Q: The target is a DUF615 domain-containing protein from a Deltaproteobacteria bacterium.

Target sequence: MGRKRSSKGFQWVREDQADDARAPVARTTHREIRAADERIMQIALDLLARTEKERSELEIPPVMLDALADDARLQGEPRNRHRRRIKSLLRSLDDLDALVEAMKRETEGERRSRELERWRTRLLNGTDEDLQAFVLAYPSADRSTLRTLVRAAGREDAAGQKARKKLFSTLKGAWTPA

Starting minibinder: SEEEEEDQKYFKKILQIGLNQGDNPEGLAELEALLEEYLSKDRTSPESLFNQGTAQRILERVKAKQ

Here is the predicted structure of the unmutated complex.
Amino acid sequence: MGRKRSSKGFQWVREDQADDARAPVARTTHREIRAADERIMQIALDLLARTEKERSELEIPPVMLDALADDARLQGEPRNRHRRRIKSLLRSLDDLDALVEAMKRETEGERRSRELERWRTRLLNGTDEDLQAFVLAYPSADRSTLRTLVRAAGREDAAGQKARKKLFSTLKGAWTPA
Amino acid sequence: SEEEEEDQKYFKKILQIGLNQGDNPEGLAELEALLEEYLSKDRTSPESLFNQGTAQRILERVKAKQ
Repeated sequence: MGRKRSSKGFQWVREDQADDARAPVARTTHREIRAADERIMQIALDLLARTEKERSELEIPPVMLDALADDARLQGEPRNRHRRRIKSLLRSLDDLDALVEAMKRETEGERRSRELERWRTRLLNGTDEDLQAFVLAYPSADRSTLRTLVRAAGREDAAGQKARKKLFSTLKGAWTPA
Repeated sequence: SEEEEEDQKYFKKILQIGLNQGDNPEGLAELEALLEEYLSKDRTSPESLFNQGTAQRILERVKAKQ
């Protein structure tokens, strides 16, 4: 297993500030080096999985955006080399932690959207207990308003379609993070 | 599944019991205990996992009222 492959004396893990308490330069274990590399690779893969529009909503340097876009044009070993370049660019960022936090907010936004759609489906297909669960979980919700919208949303005409759209936006307005 | 449907009925009964008791201290304590019991068991179905998330939110609200 690859301990010898990573044993060339690589010595930094800046995320472990216990170094302030150590007399010599910290001896970083191969496990710590591997974990740091895996973290950077996971961040790179998460960015690659996003669309160019989603990436543009993050504060990513233009050189990084270009590198991420270019990955799709590569295969095999050229892509592997390019991904090592993407990791190098990530390591060089002034504030990688700020990027990671920005990525979490967008991930939470996607979860929010999926959760809201699931609530709309439950309310449309369920009973008063489903509405009650939402109101208990999201105290800013107006039970009377939601009940009226759920009932109107059962119609098969334009009014029903309008009510379904308003139901979703109303749920969205009441939603809060955990 | 039939097991999933029974879990849904159980969760909804917890909600009804808690609401029938209102916001009095004994009612809030009972709802808290029921939600903690619900959350203590492992579940795997997507519907049950969603209920667990909902139960956690309600539990946090109930604790904040006490």

A: All structures and binding effects here are computed, and would need confirming by experiment.

Q: Would changing the binder's glutamate 47 to lysine and isoleucine 58 to lysine improve predicted binding?

A: No, it is a large setback, with no reliable placement on the target. Both sit in the binder's third helix, where Glu47 forms salt bridges with target Arg118 and Arg122, and Ile58 rests against target Leu136 and Ala137. Lysine probably suits neither the positive patch nor the nonpolar one. The starting design stays.

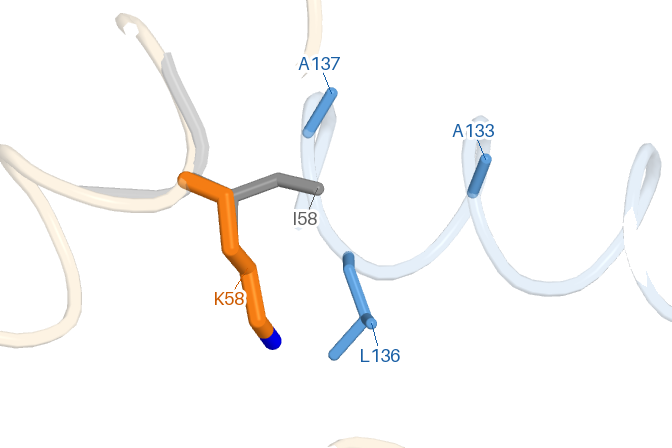
Isoleucine 58 to lysine, overlaid on the earlier pose near target Leu136 and Ala137, with the old side chain gray, the new orange and target residues blue. The close-ups each come from a single predicted structure, whose polar contacts are dashed; some don't hold up in repeat predictions, and the text doesn't count them.

Q: Do glutamine 16 to alanine and glutamate 47 to glutamine leave predicted binding unchanged?

A: No, it falls sharply. Gln16, in the binder's first helix, hydrogen-bonds to target Glu129, which alanine's side chain cannot do. Glutamine at 47 keeps glutamate's shape but lacks the charge that pairs with the arginines. Either loss could be responsible.

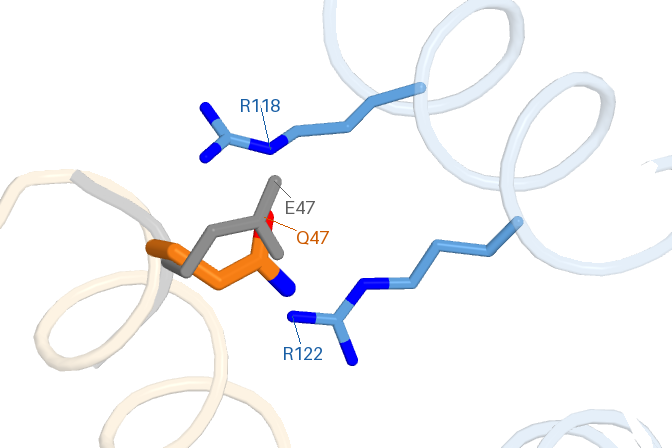
Glutamate 47 to glutamine, overlaid on the earlier pose beside target Arg118 and Arg122.

Q: With aspartate 7 to asparagine and threonine 54 to valine, would the modelled complex be more or less stable?

A: Much less stable. Binder Asp7 has no lasting target contact, while Thr54 lies against target Trp119. Valine is similar in size, so the missing hydroxyl may matter, but the contacts offer no clear explanation.

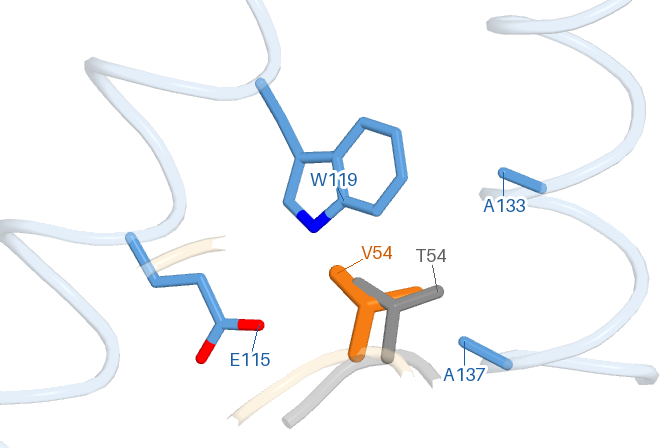
Threonine 54 to valine, with target Glu115, Trp119, Ala133 and Ala137.

Q: Assume glutamine 8 to lysine and arginine 57 to proline are introduced. Is binding predicted to drop?

A: Yes, steeply. Binder Gln8 only grazes target Arg122, but Arg57 reaches widely across the target. It forms a salt bridge with Glu115, lies against Ala137, Tyr138 and Ala178, and hydrogen-bonds to Tyr138 and the Thr176 backbone. Proline cannot supply that network and may also distort the third helix.

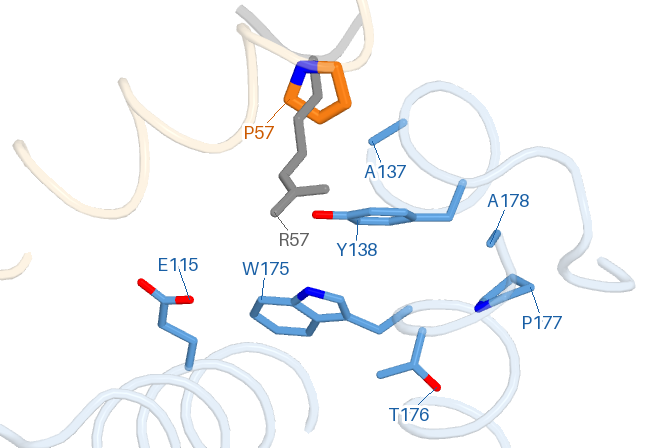
Arginine 57 to proline, with target Glu115, Tyr138 and Thr176.

Q: Imagine the best design so far with phenylalanine 50 to tyrosine and isoleucine 58 to tyrosine. How would its predicted affinity compare?

A: Far lower. Binder Phe50 nestles among target Glu115, Arg118, Trp119 and Arg122. An added hydroxyl may fit poorly there, or a ring at 58 may crowd target Leu136 and Ala137. With the binding arrangement uncertain, both remain inferences.

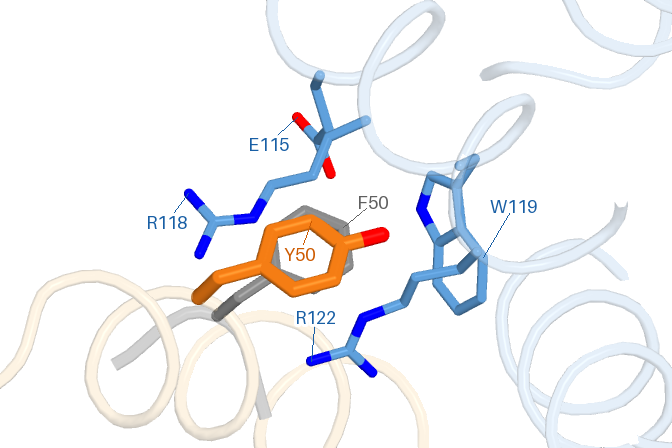
Phenylalanine 50 to tyrosine, overlaid on the earlier pose among target Glu115, Arg118, Trp119 and Arg122.

Q: Would lysine 12 to histidine with arginine 57 to histidine improve the prediction?

A: No, it is a major setback. Lys12, in the binder's first helix, lies along target Glu129 and forms a salt bridge with Asp130. Histidine is shorter and mostly neutral, so it probably replaces neither this charge pair nor the reach of binder Arg57.

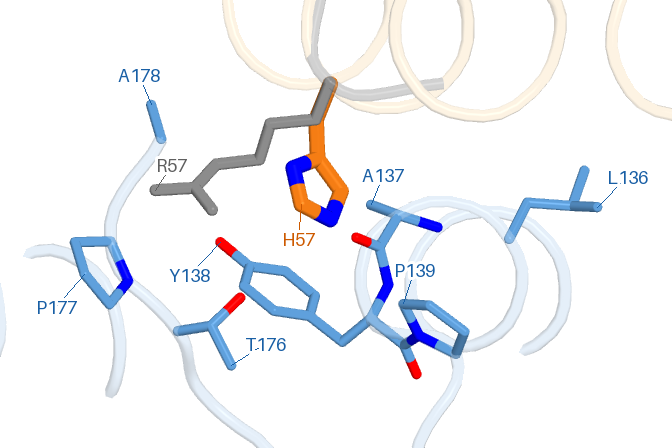
Arginine 57 to histidine, overlaid on the earlier pose near target Ala137, Tyr138 and Thr176.

Q: Is computed binding unchanged by lysine 12 to alanine and glutamate 60 to alanine?

A: No, it goes down a long way. Binder Glu60 makes no regular contact with the target, so the likelier cause is losing the positive charge beside target Glu129 and Asp130, though neither change appears alone.

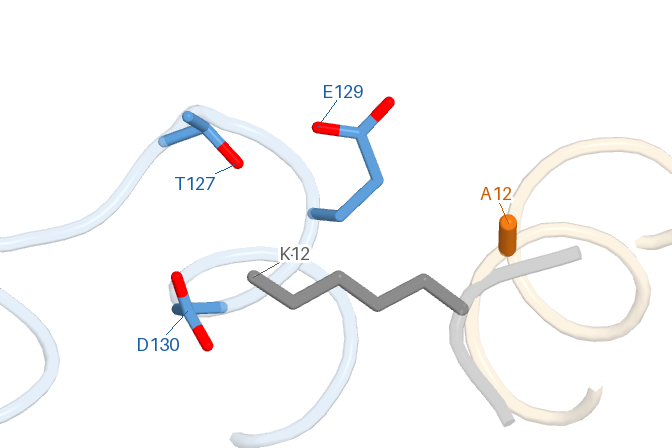
Lysine 12 to alanine, overlaid on the earlier pose near target Glu129 and Asp130.

Q: If leucine 19 to glutamine and phenylalanine 50 to leucine go in, how stable is the predicted complex?

A: Far less stable. Leu19, in the binder's first helix, leans on target Gln132, and glutamine makes that position polar. Leucine at 50 stays nonpolar but gives up the flat ring against target Trp119 and the arginines, plausibly the greater loss.

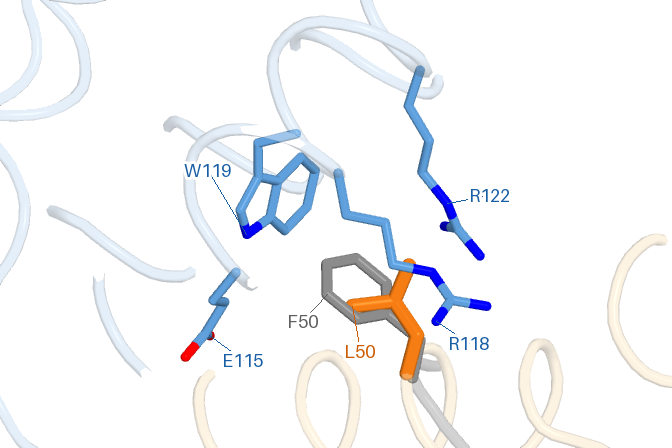
Phenylalanine 50 to leucine, overlaid on the earlier pose near target Arg118, Trp119 and Arg122.

Q: Suppose we take phenylalanine 50 to tyrosine and arginine 57 to lysine. Is binding expected to drop?

A: Yes, heavily, although both changes are conservative. Lysine keeps the charge but lacks arginine's branched tip, which can donate several hydrogen bonds around target Tyr138 and Thr176. The tyrosine's hydroxyl could also be responsible.

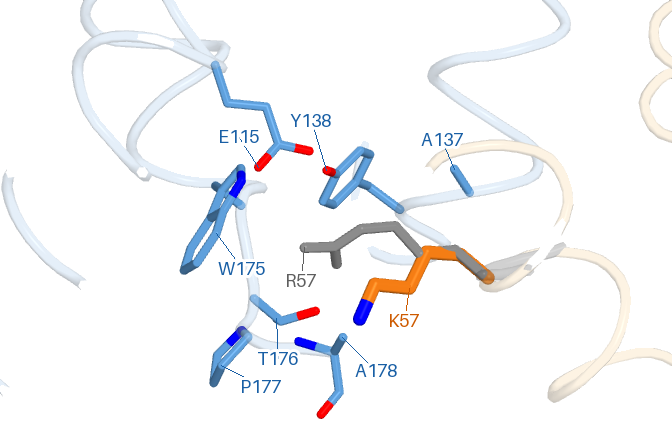
Arginine 57 to lysine, with target Glu115, Tyr138 and Thr176.

Q: How would predicted affinity compare with glutamine 16 to methionine and glutamate 47 to proline?

A: It would be much lower. Methionine cannot reproduce the hydrogen bond to target Glu129, and proline offers no negative charge to target Arg118 and Arg122. Both polar links are presumably lost.

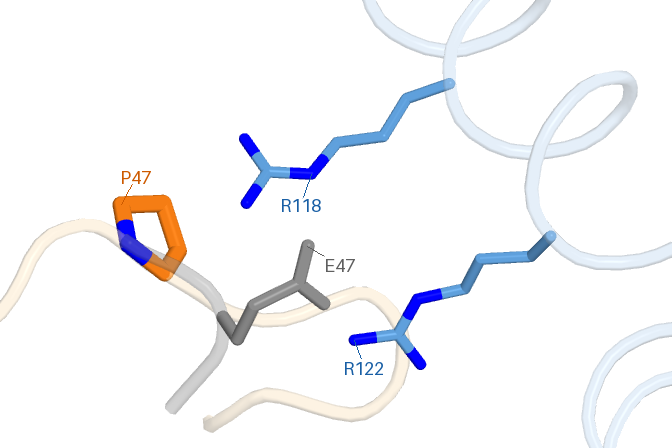
Glutamate 47 to proline, overlaid on the earlier pose beside target Arg118 and Arg122.

Q: Would arginine 57 to glutamine plus isoleucine 58 to alanine be a predicted improvement?

A: No, a severe setback. Glutamine cannot form the salt bridge with target Glu115, and alanine offers less surface to target Leu136 and Ala137. Together they probably loosen this end of the third helix.

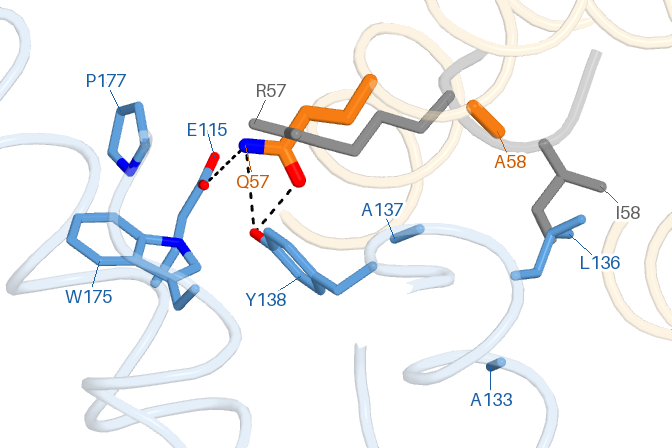
Arginine 57 to glutamine and isoleucine 58 to alanine, with target Glu115, Leu136, Ala137 and Tyr138.

Q: Do lysine 12 to arginine and threonine 54 to isoleucine leave modelled binding unchanged?

A: No, it goes down. Binder Arg12 keeps the salt bridge to target Asp130 and trades contact with Glu129 for a hydrogen bond to Thr127. Binder Ile54 still meets target Trp119, but the binder shifts. Its Arg61 gains a hydrogen bond to the target's Ala137 backbone, while its Glu47 loses the salt bridge to target Arg118. As with valine, replacing threonine's hydroxyl may be costly.

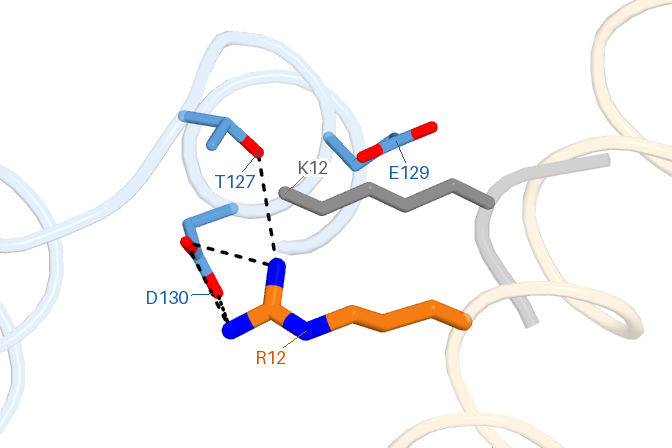
Lysine 12 to arginine, with target Thr127, Glu129 and Asp130.

Q: Would lysine 12 to arginine with arginine 57 to tyrosine make the computed complex more or less stable?

A: Much less stable, with no dependable docking position. Position 12 stays positive, but tyrosine at 57 cannot form the salt bridge with target Glu115 and probably fits the hydrogen-bond network poorly. The starting design is still the best design so far.

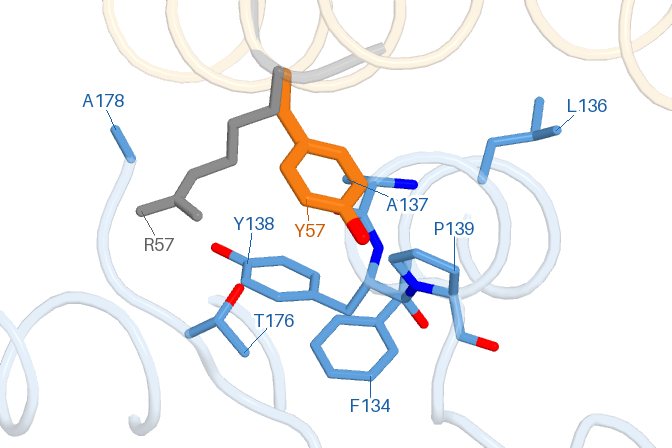
Arginine 57 to tyrosine, overlaid on the earlier pose near target Ala137, Tyr138 and Thr176.

Q: Assume lysine 12 to arginine and asparagine 24 to threonine. Is binding predicted to drop?

A: No, it is predicted to rise, and both changes carry forward. Binder Arg12 keeps lysine's contact with target Glu129 and salt bridge to Asp130. Position 24, in a binder loop, has no lasting target contact either way, so the contacts don't explain the gain. Arginine is at least tolerated, which casts suspicion on its earlier partners, Ile54 and Tyr57.

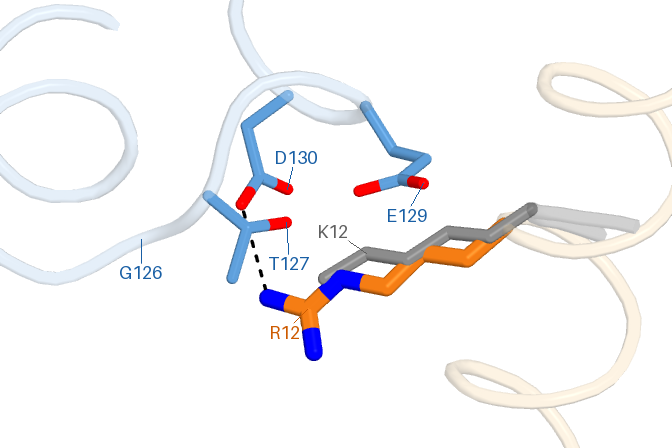
Lysine 12 to arginine, with target Gly126, Thr127, Glu129 and Asp130.

Q: Imagine adding glutamate 2 to proline and lysine 41 to arginine to the best design so far. How would predicted affinity compare?

A: It would be higher, and both changes are kept. Position 2 begins the binder's first helix and 41 lies in a loop, neither in sustained contact with the target. Binder Phe50 even loses touch with target Glu115. Proline often suits the start of a helix, but the contacts leave this gain unexplained.

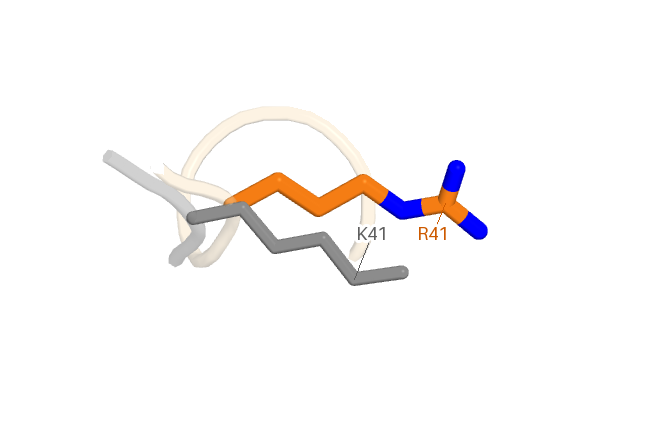
Lysine 41 to arginine, with no target residue near enough to draw.

Q: Would adding leucine 19 to glycine and glutamate 47 to aspartate improve predicted binding?

A: Yes, it is an improvement, and both are kept. Binder Gly19 only brushes target Gln132. The shorter Asp47 retains the salt bridge and backbone hydrogen bond to target Arg122 but releases Arg118. As the binder shifts, its Arg12 moves its salt bridge from target Asp130 to Glu129, and its Gln8 loses a hydrogen bond to Asp130. Unlike lysine, glutamine and proline, aspartate preserves the negative charge, which may be why it is accommodated, though neither change can take sole credit.

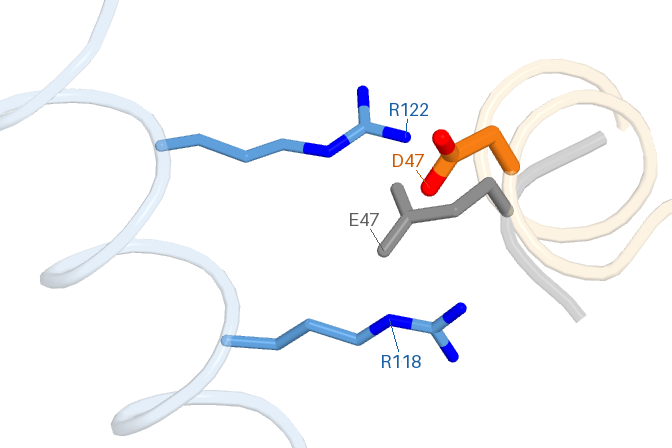
Glutamate 47 to aspartate, beside target Arg118 and Arg122.

Q: Which design is best overall?

A: This last one, predicted to bind far better than the start, with a confidently modelled interface. It combines Pro2, Arg12, Gly19, Thr24, Arg41 and Asp47.

Final sequence: SPEEEEDQKYFRKILQIGGNQGDTPEGLAELEALLEEYLSRDRTSPDSLFNQGTAQRILERVKAKQ

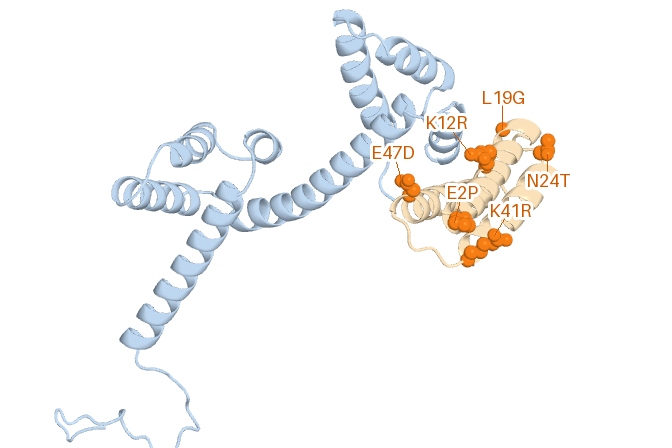
The final complex, with the target pale blue, the binder pale orange and side chains that differ from the start as orange spheres.

Q: What does this target want from a binder?

A: The predictions favor a third helix with an acidic residue at 47 facing target Arg122, phenylalanine at 50 against target Arg118 and Trp119, and threonine at 54 beside that tryptophan. Further along, they favor arginine at 57 for target Tyr138 and Thr176, and isoleucine at 58 for target Leu136 and Ala137. Binder Pro46, Asn51 and Arg61 add hydrogen bonds, but are never varied.

On the first helix, they favor a long positive side chain at 12 near target Glu129 and Asp130, while binder Phe11 and Leu15 cover target Ala133. Position 19 needs no bulk, at least alongside Asp47.

Because the changes come in pairs, individual blame is uncertain. Still, the predictions argue against removing the charge at 12 or 47, and against replacing the binder's Gln16, Phe50, Thr54, Arg57 or Ile58, even with close chemical relatives.